The target is a lipid/polyisoprenoid-binding YceI-like domain protein from Bacteroidota. The site lies mostly on its β-strands, where a patch of nonpolar side chains is bordered by polar and charged ones.

Target sequence: MKNSKLILLFVILTLSTSGYVKAQFKSETRTAKVSFRSQTPIEEFYSENNQVASILKVDGKKKVLAFNVIMRSFKFDKALMEEHFNEKYVHSEKYPTAKFVGEFAEDIDLTTPGKYKNISISGTMTLHGVSRTVTVPVDLEVGKNNEIKGHATFKIKPEEFNIEIPKLVSEKISREIVVTVDALYKPAR

The starting design is a 67-residue minibinder with two helices: MSEVDRIVIEYALEVERDLREEIAEVEREIAEGEDTPEKREELKDLKRALELFKKFRKSAEEDAANQ

The predicted pose of the binder on its target:
């Protein structure tokens, strides 16, 4: 009897504090990475970038996810490839950042540990000076330590962002870039 | 300015403040004798993170100004 009332009070307190969570999370150079793989028939490109800042803010029902990526910090194994990427494809001097700002479509509880698969995030992606509305599926894992591990894989078409790809191969081959985003979000102090 | 832009700007400022405090704490620890390669690397990473969030905030401010 006495223990049941104490348990109920504890559950009510935890529900009250989690019902209107104002939580702020960040991910940065040590915990955030964007990578991509190109599937051109001539050469497979792979590049990683850890000069990435990401914010995850929960303010009541509104959950905002944002990324800023320093374009010149994409690392390539070959210096000539890196030069072409920056100077001929994405024009990093003129467009130094890529970014995404979006909101969660689902009302998920980021304070409850668990795995949340295929969560839709819709927002604006800006790349090469071109902004487009996109929806990206994200997998989230909320840990017991209030850290959130995020993972997303999605495709982009360079031509939709006015990025020209050399036409040395058949035009029948699709030109899609597979982007992978990994981030570990830590709670704000 | 949109509500989303305002949220990004405000949160980035909070993160920048927190990073500056962490940098100051690590700098103090180094000055007090904890001058190790691991502490120096931590300091470098914190400073890099601060610069990333400053750029993030400035980009959001530019977007808000161009509405």
């Amino acid at each position: 009897m006495k223990n049941s009332k104490l348990i109920l009070l504890f559950v009510i307190l935890t529900l009250s504090t989690s019902g209107y969570v104002k939580a702020q999370f960040k991910s940065e150079t040590r915990t955030a990475k964007v990578s991509f793989r190109s599937q051109t028939p001539i050469e497979e490109f792979y590049s990683e970038n850890n000069q990435v800042a990401s914010i995850l803010k929960v303010d009541g029902k509104k959950k905002v996810l944002a990324f800023n990526v320093i374009m010149r910090s994409f690392k390539f194994d070959k210096a000539l490839m890196e030069e072409h990427f920056n100077e001929k494809y994405v024009h990093s001097e003129k467009y130094p950042t890529a970014k995404f700002v979006g909101e969660f479509a689902e009302d998920i509880d980021l304070t409850t540990p668990g795995k949340y698969k295929n969560i839709s995030i819709s927002g604006t992606m800006t790349l090469h000076g071109v902004s487009r509305t996109v929806t990206v599926p994200v997998d989230l894992e909320v840990g017991k330590n209030n850290e959130i591990k995020g993972h997303a894989t999605f495709k982009i078409k360079p031509e939709e962002f006015n990025i020209e790809i050399p036409k040395l191969v058949s035009e029948k081959i699709s030109r899609e870039i597979v982007v992978t985003v990994d981030a570990l979000y830590k709670p704000a102090r | 300015m949109s509500e989303v832009d305002r949220i990004v700007i405000e949160y980035a400022l909070e993160v920048e403040r927190d990073l500056r405090e962490e940098i100051a704490e690590v700098e103090r620890e180094i000055a007090e004798g904890e001058d190790t390669p691991e502490k120096r690397e931590e300091l470098k990473d914190l400073k890099r993170a601060l610069e990333l969030f400053k750029k993030f905030r400035k980009s959001a401010e530019e977007d808000a100004a161009n509405q």

Every structure and binding outcome here comes from computational prediction, and none has been measured.

We begin with L52F+F56R in helix 2. The binder's L52 rests on target T29, Q51, V52 and I70, and its F56 on target A53, I55, A66, F67 and N68. Relative to the starting design, predicted binding deteriorates sharply. No reliable pose emerges. A charge on that largely nonpolar patch is a plausible cause, though the bulkier residue at 52 may share the blame.

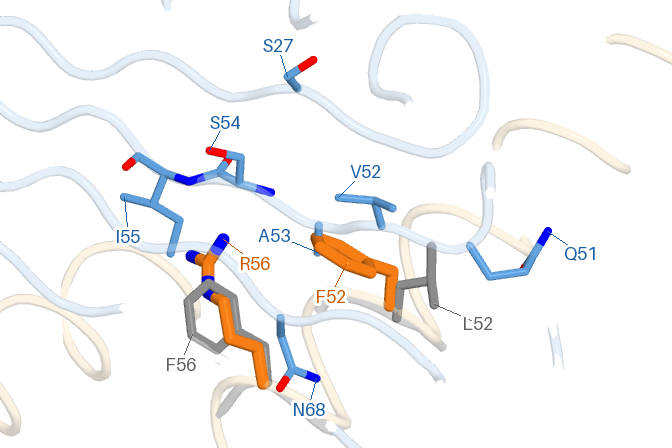
L52F+F56R laid onto the starting pose near target Q51, A53, I55 and N68, with old side chains gray, new ones orange and target residues blue. Here and below, any dashes link polar atoms that lie close in one sampled model; only those that persist from model to model count as bonds in the text.

E22L replaces a helix 1 glutamate that lies against target R189. This variant is predicted to bind less strongly. Leucine finds no lasting partner, and helix 2 loses contacts with target E28, T29 and I70. An acid presumably suits this basic neighborhood better.

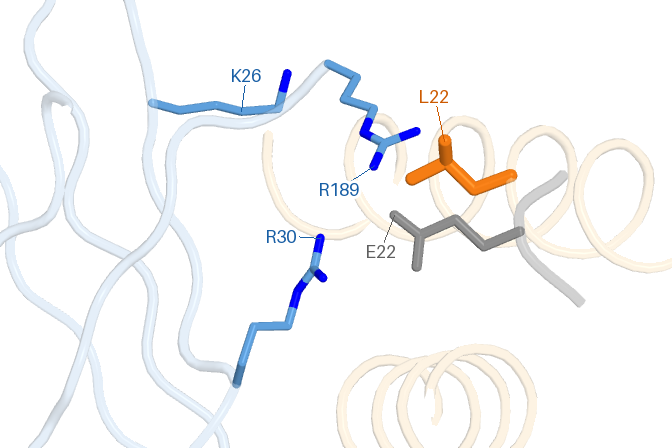
E22L with target K26, R30 and R189.

V4T+F53Y changes a helix 1 valine touching target V101 and E103, and a helix 2 phenylalanine over target A53, S54 and I55. As far as predicted binding goes, the pair is beneficial, and it becomes the current lead. Threonine meets target V64 and hydrogen-bonds to E103, while tyrosine stays on target A53 and hydrogen-bonds to the backbone of T29 and S54. Both new hydroxyls find partners, so either could explain the gain.

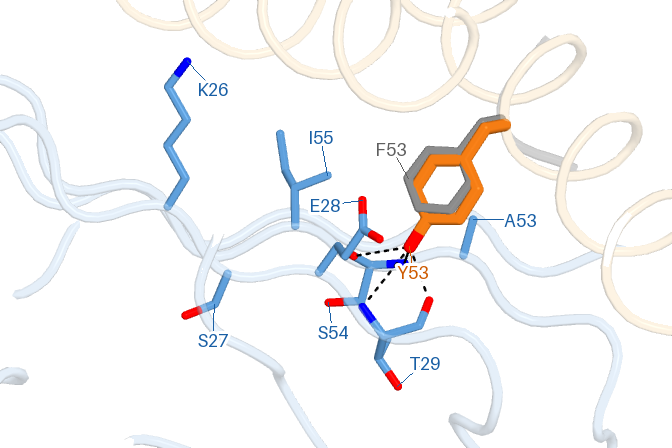
F53Y with target T29, A53, S54 and I55.

K55I+D63M alters two helix 2 residues, a lysine that only grazes target N68 and I70 and an aspartate salt-bridged to target K99. Against the current lead, computed binding improves, and both replacements are carried forward. The isoleucine settles on target I70, and the methionine lies across target K99, V101 and T124. The binder's S59 also switches its hydrogen bond from target K99 to N68. Added nonpolar packing seems to outweigh the lost salt bridge, though neither replacement is tested alone.

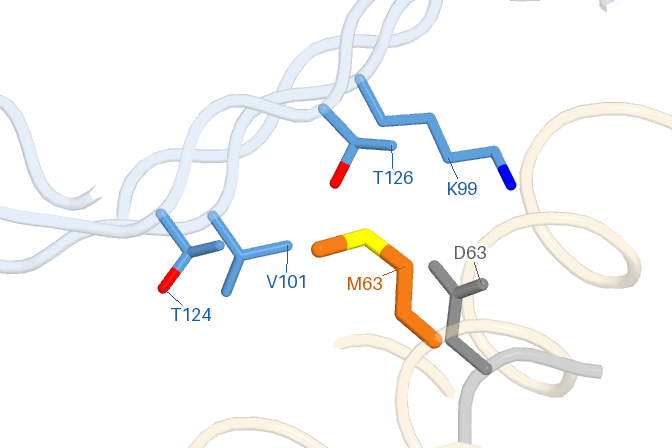
D63M with target K99, V101, T124 and T126.

S59L replaces that serine, which leans on target K99 while bonding to N68. The variant is expected to bind much less strongly. Leucine still touches target K99 but cannot make the hydrogen bond, suggesting that this spot calls for a small polar side chain.

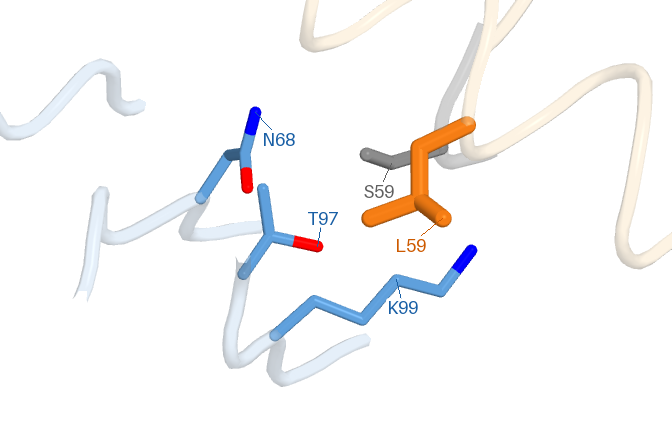
S59L with target N68, T97 and K99.

Y11F removes the hydroxyl from a helix 1 tyrosine that contacts target K26, S27, I55 and K57 and hydrogen-bonds to target E28 and the S27 backbone. For predicted binding, the change is roughly neutral, and the lead keeps tyrosine. Phenylalanine loses the hydrogen bonds but retains the packing and adds target A188, so the ring appears to matter more than the hydroxyl.

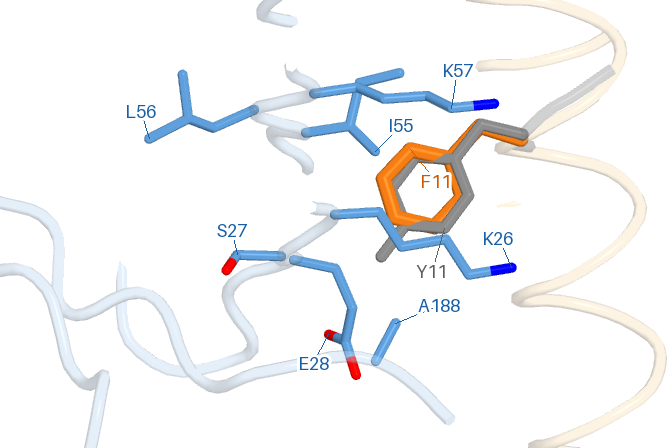
Y11F with target K26, S27, E28, I55, K57 and A188.

L52E puts an acid in place of the leucine that now sits against target Q51 and I70. Compared with the current lead, modelled binding deteriorates. Glutamate keeps target Q51 but loses I70, probably because a carboxylate makes a poor neighbor for isoleucine.

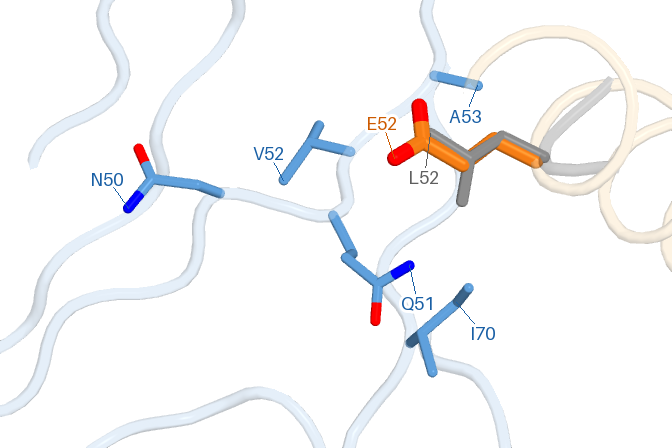
L52E with target Q51, V52 and I70.

E34D+S59D changes a binder loop residue with no steady partner, along with the serine beside target N68 and K99. The variant is predicted to bind about as strongly, and is not adopted. Aspartate at 59 hydrogen-bonds to target N68 and T97, consistent with a preference for small polar groups here. Any benefit may be offset as the binder's E62 loses its salt bridge to target K99 and its M63 leaves target V101 and T124.

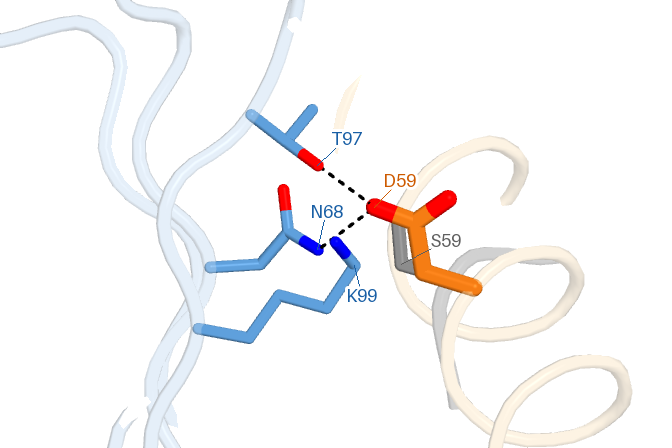
S59D with target N68, T97 and K99.

Y11Q+L52Y replaces both the ring lying on target K26, S27, I55 and K57 and the leucine against target Q51 and I70. As far as binding goes, the pair is predicted to be severely detrimental. The binder cannot be placed with confidence, leaving no contacts to interpret. Losing the ring at 11, crowding at 52, or both could be responsible.

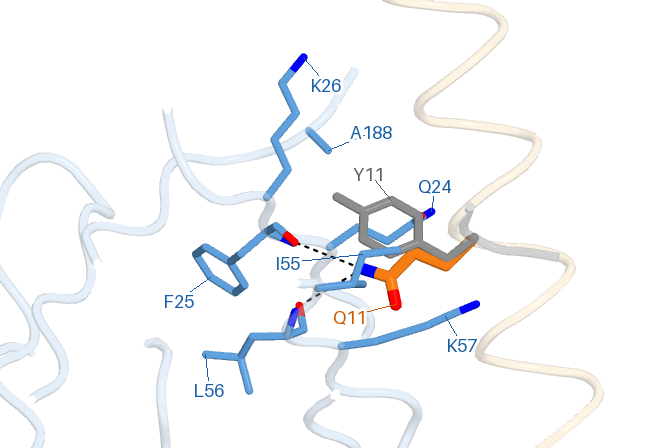
Y11Q with target K26, I55 and K57.

Y11P+R48E changes the same tyrosine and a helix 2 arginine that hydrogen-bonds to target Q51. Relative to the current lead, predicted binding falls steeply. The binder shifts, with proline touching only target I55 and K57, glutamate holding nothing, and the binder's T4 losing target V64 and E103. Proline likely disturbs helix 1, but its effect cannot be separated from the loss of arginine.

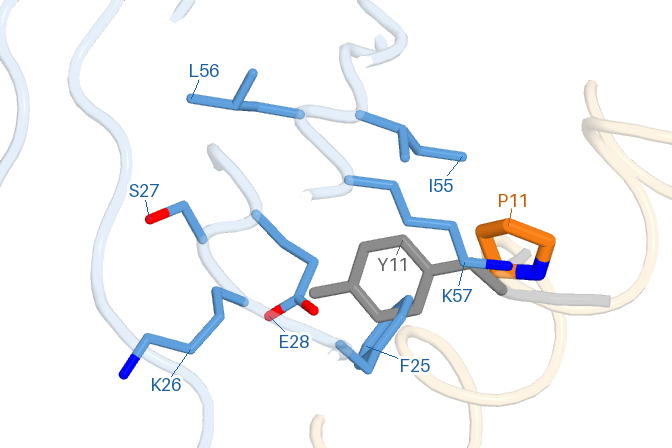
Y11P with target K26, S27, E28, I55 and K57.

V15S+E62M replaces a helix 1 valine against target E28 and the helix 2 glutamate paired with target K99. This variant is expected to bind far less strongly. Serine merely brushes target K26, methionine has no stable contact, and the pose moves. The valine's packing, the salt bridge, or both may help hold the helices in register.

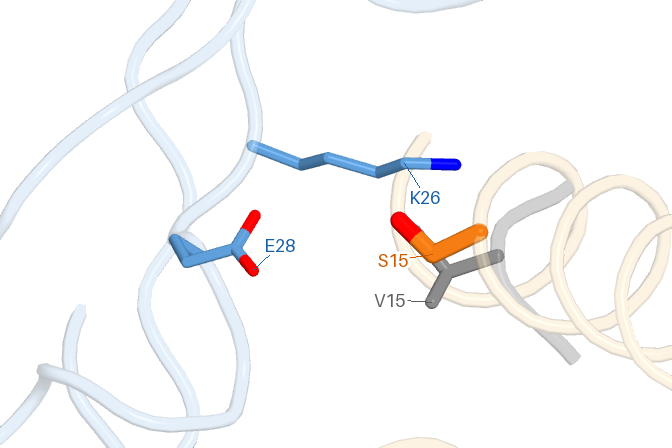
V15S with target K26 and E28.

V15L+Y53D enlarges that valine and replaces the tyrosine that touches target E28 and A53 and bonds to the target backbone at T29 and S54. For computed binding, the combination is strongly detrimental, and it yields no dependable pose. Aspartate is probably too short for those bonds and would bring negative charge near target E28, although the leucine may also contribute.

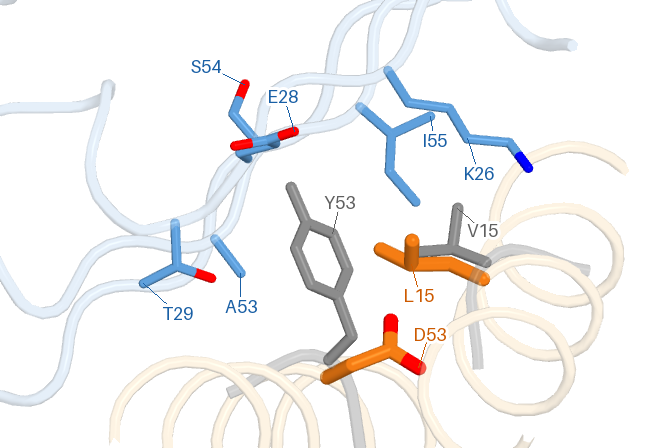
V15L+Y53D with target K26, E28, T29, A53 and S54.

A49M lengthens a helix 2 alanine that scarcely reaches target R30. Predicted binding improves over the current lead, and the replacement is kept. Methionine lies against target R30, plausibly filling space that alanine leaves open. In addition, the binder's Y53 gains a hydrogen bond to target T29, and its D18 a salt bridge to target R189.

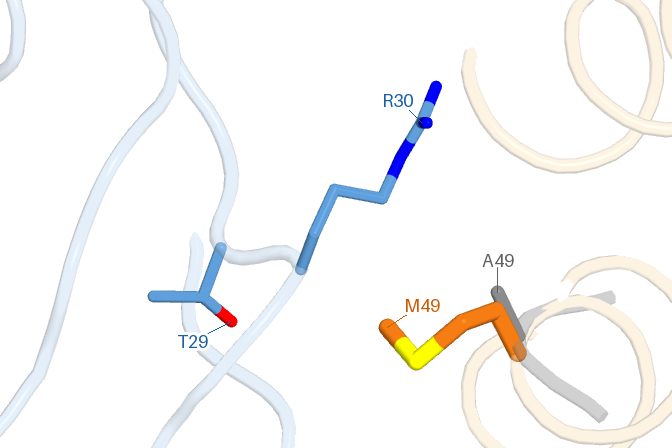
A49M with target T29 and R30.

D5L+E41Q changes a helix 1 aspartate that skims target V101 and a helix 2 glutamate with no lasting contact. The variant is predicted to bind about as strongly, so the lead stands. Leucine does rest on target V101, but the contacts do not explain why this brings no gain.

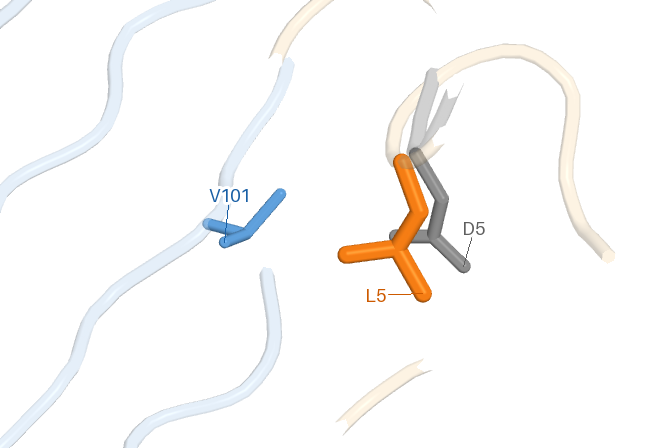
D5L with target V101.

R28Q replaces a helix 1 arginine that has no steady hold on the target. As far as predicted binding goes, it is essentially neutral and is not retained. Glutamine finds no partner either, as expected away from the interface.

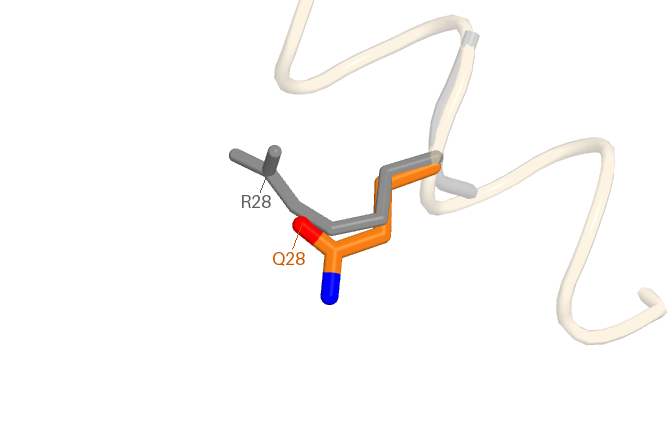
R28Q, with no target residue near enough to draw.

L13K+E41Q changes one residue on each helix, neither engaged with the target. Modelled binding remains about unchanged, and so the current lead stays. The new side chains are likewise unengaged, which probably explains the tolerance.

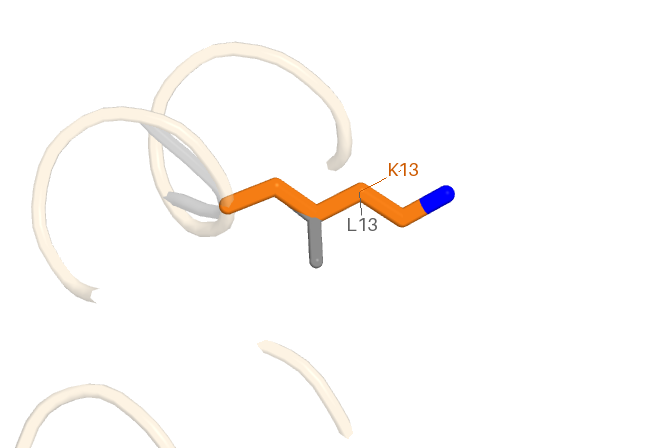
L13K, with no target residue within drawing range.

Y11W+F56N replaces the tyrosine spanning target K26, S27, E28, I55 and K57, and the phenylalanine covering target A53 to I55 and A66 to N68. The variant is predicted to bind much more weakly. In a shifted pose, tryptophan meets target I55, K57, V64 and A66, while asparagine touches target A53 and I70 and hydrogen-bonds to N68. Those bonds may be poor compensation for the ring at 56, or the larger tryptophan may displace helix 1.

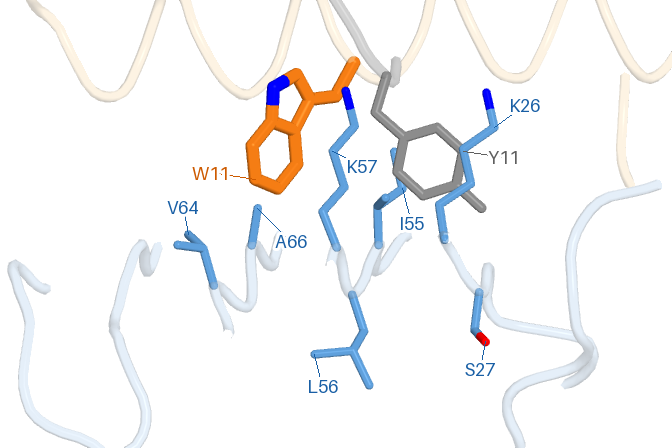
Y11W with target I55, K57, V64 and A66.

D18N+E34D neutralizes the helix 1 aspartate paired with target R189 and shortens the loop glutamate, which has no partner. For predicted binding, the pair is about neutral and is not kept. The salt bridge disappears while the binder's E14 gains packing against target K26, suggesting that this bridge is dispensable.

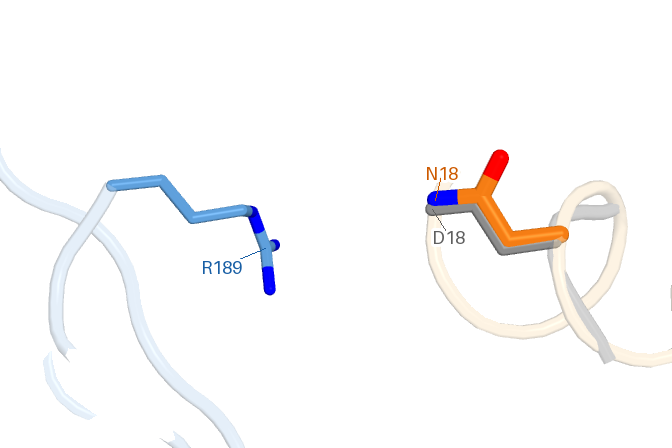
D18N with target R189.

The best design overall carries V4T+A49M+F53Y+K55I+D63M. It has a confidently modelled interface and is predicted to bind far better than the starting design.

Final sequence: MSETDRIVIEYALEVERDLREEIAEVEREIAEGEDTPEKREELKDLKRMLELYKIFRKSAEEMAANQ

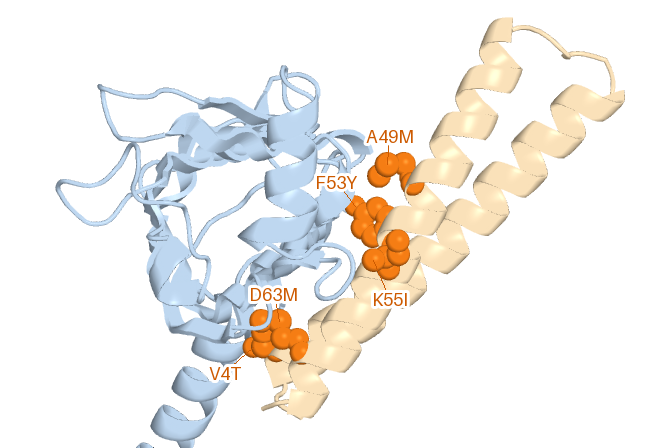
The final complex, with the target pale blue, the binder pale orange and the side chains that differ from the start as orange spheres.

The predictions favor a binder that lays aromatic rings across the target's strands. These are tyrosine or phenylalanine at 11 against target I55 and K57, phenylalanine at 56 over target A53, I55 and A66, and tyrosine at 53 reaching the target backbone. Around them, the favored side chains are nonpolar, with methionine at 49 on target R30, leucine at 52 and isoleucine at 55 on target I70, and methionine at 63 by target V101 and T124. Position 59 does best with a small polar residue that can bond to target N68. Threonine at 4, valine at 15, arginine at 48 and glutamate at 62 look worth keeping, though the evidence for them, as for positions 53, 55, 56 and 63, comes only from paired replacements.

The predictions disfavor leucine at 59 or 22 and glutamate at 52. They also disfavor the combinations that remove a ring from 11, 53 or 56, including the one that puts proline in helix 1. Replacements at binder positions 13, 28, 34 and 41, away from the interface, make little predicted difference.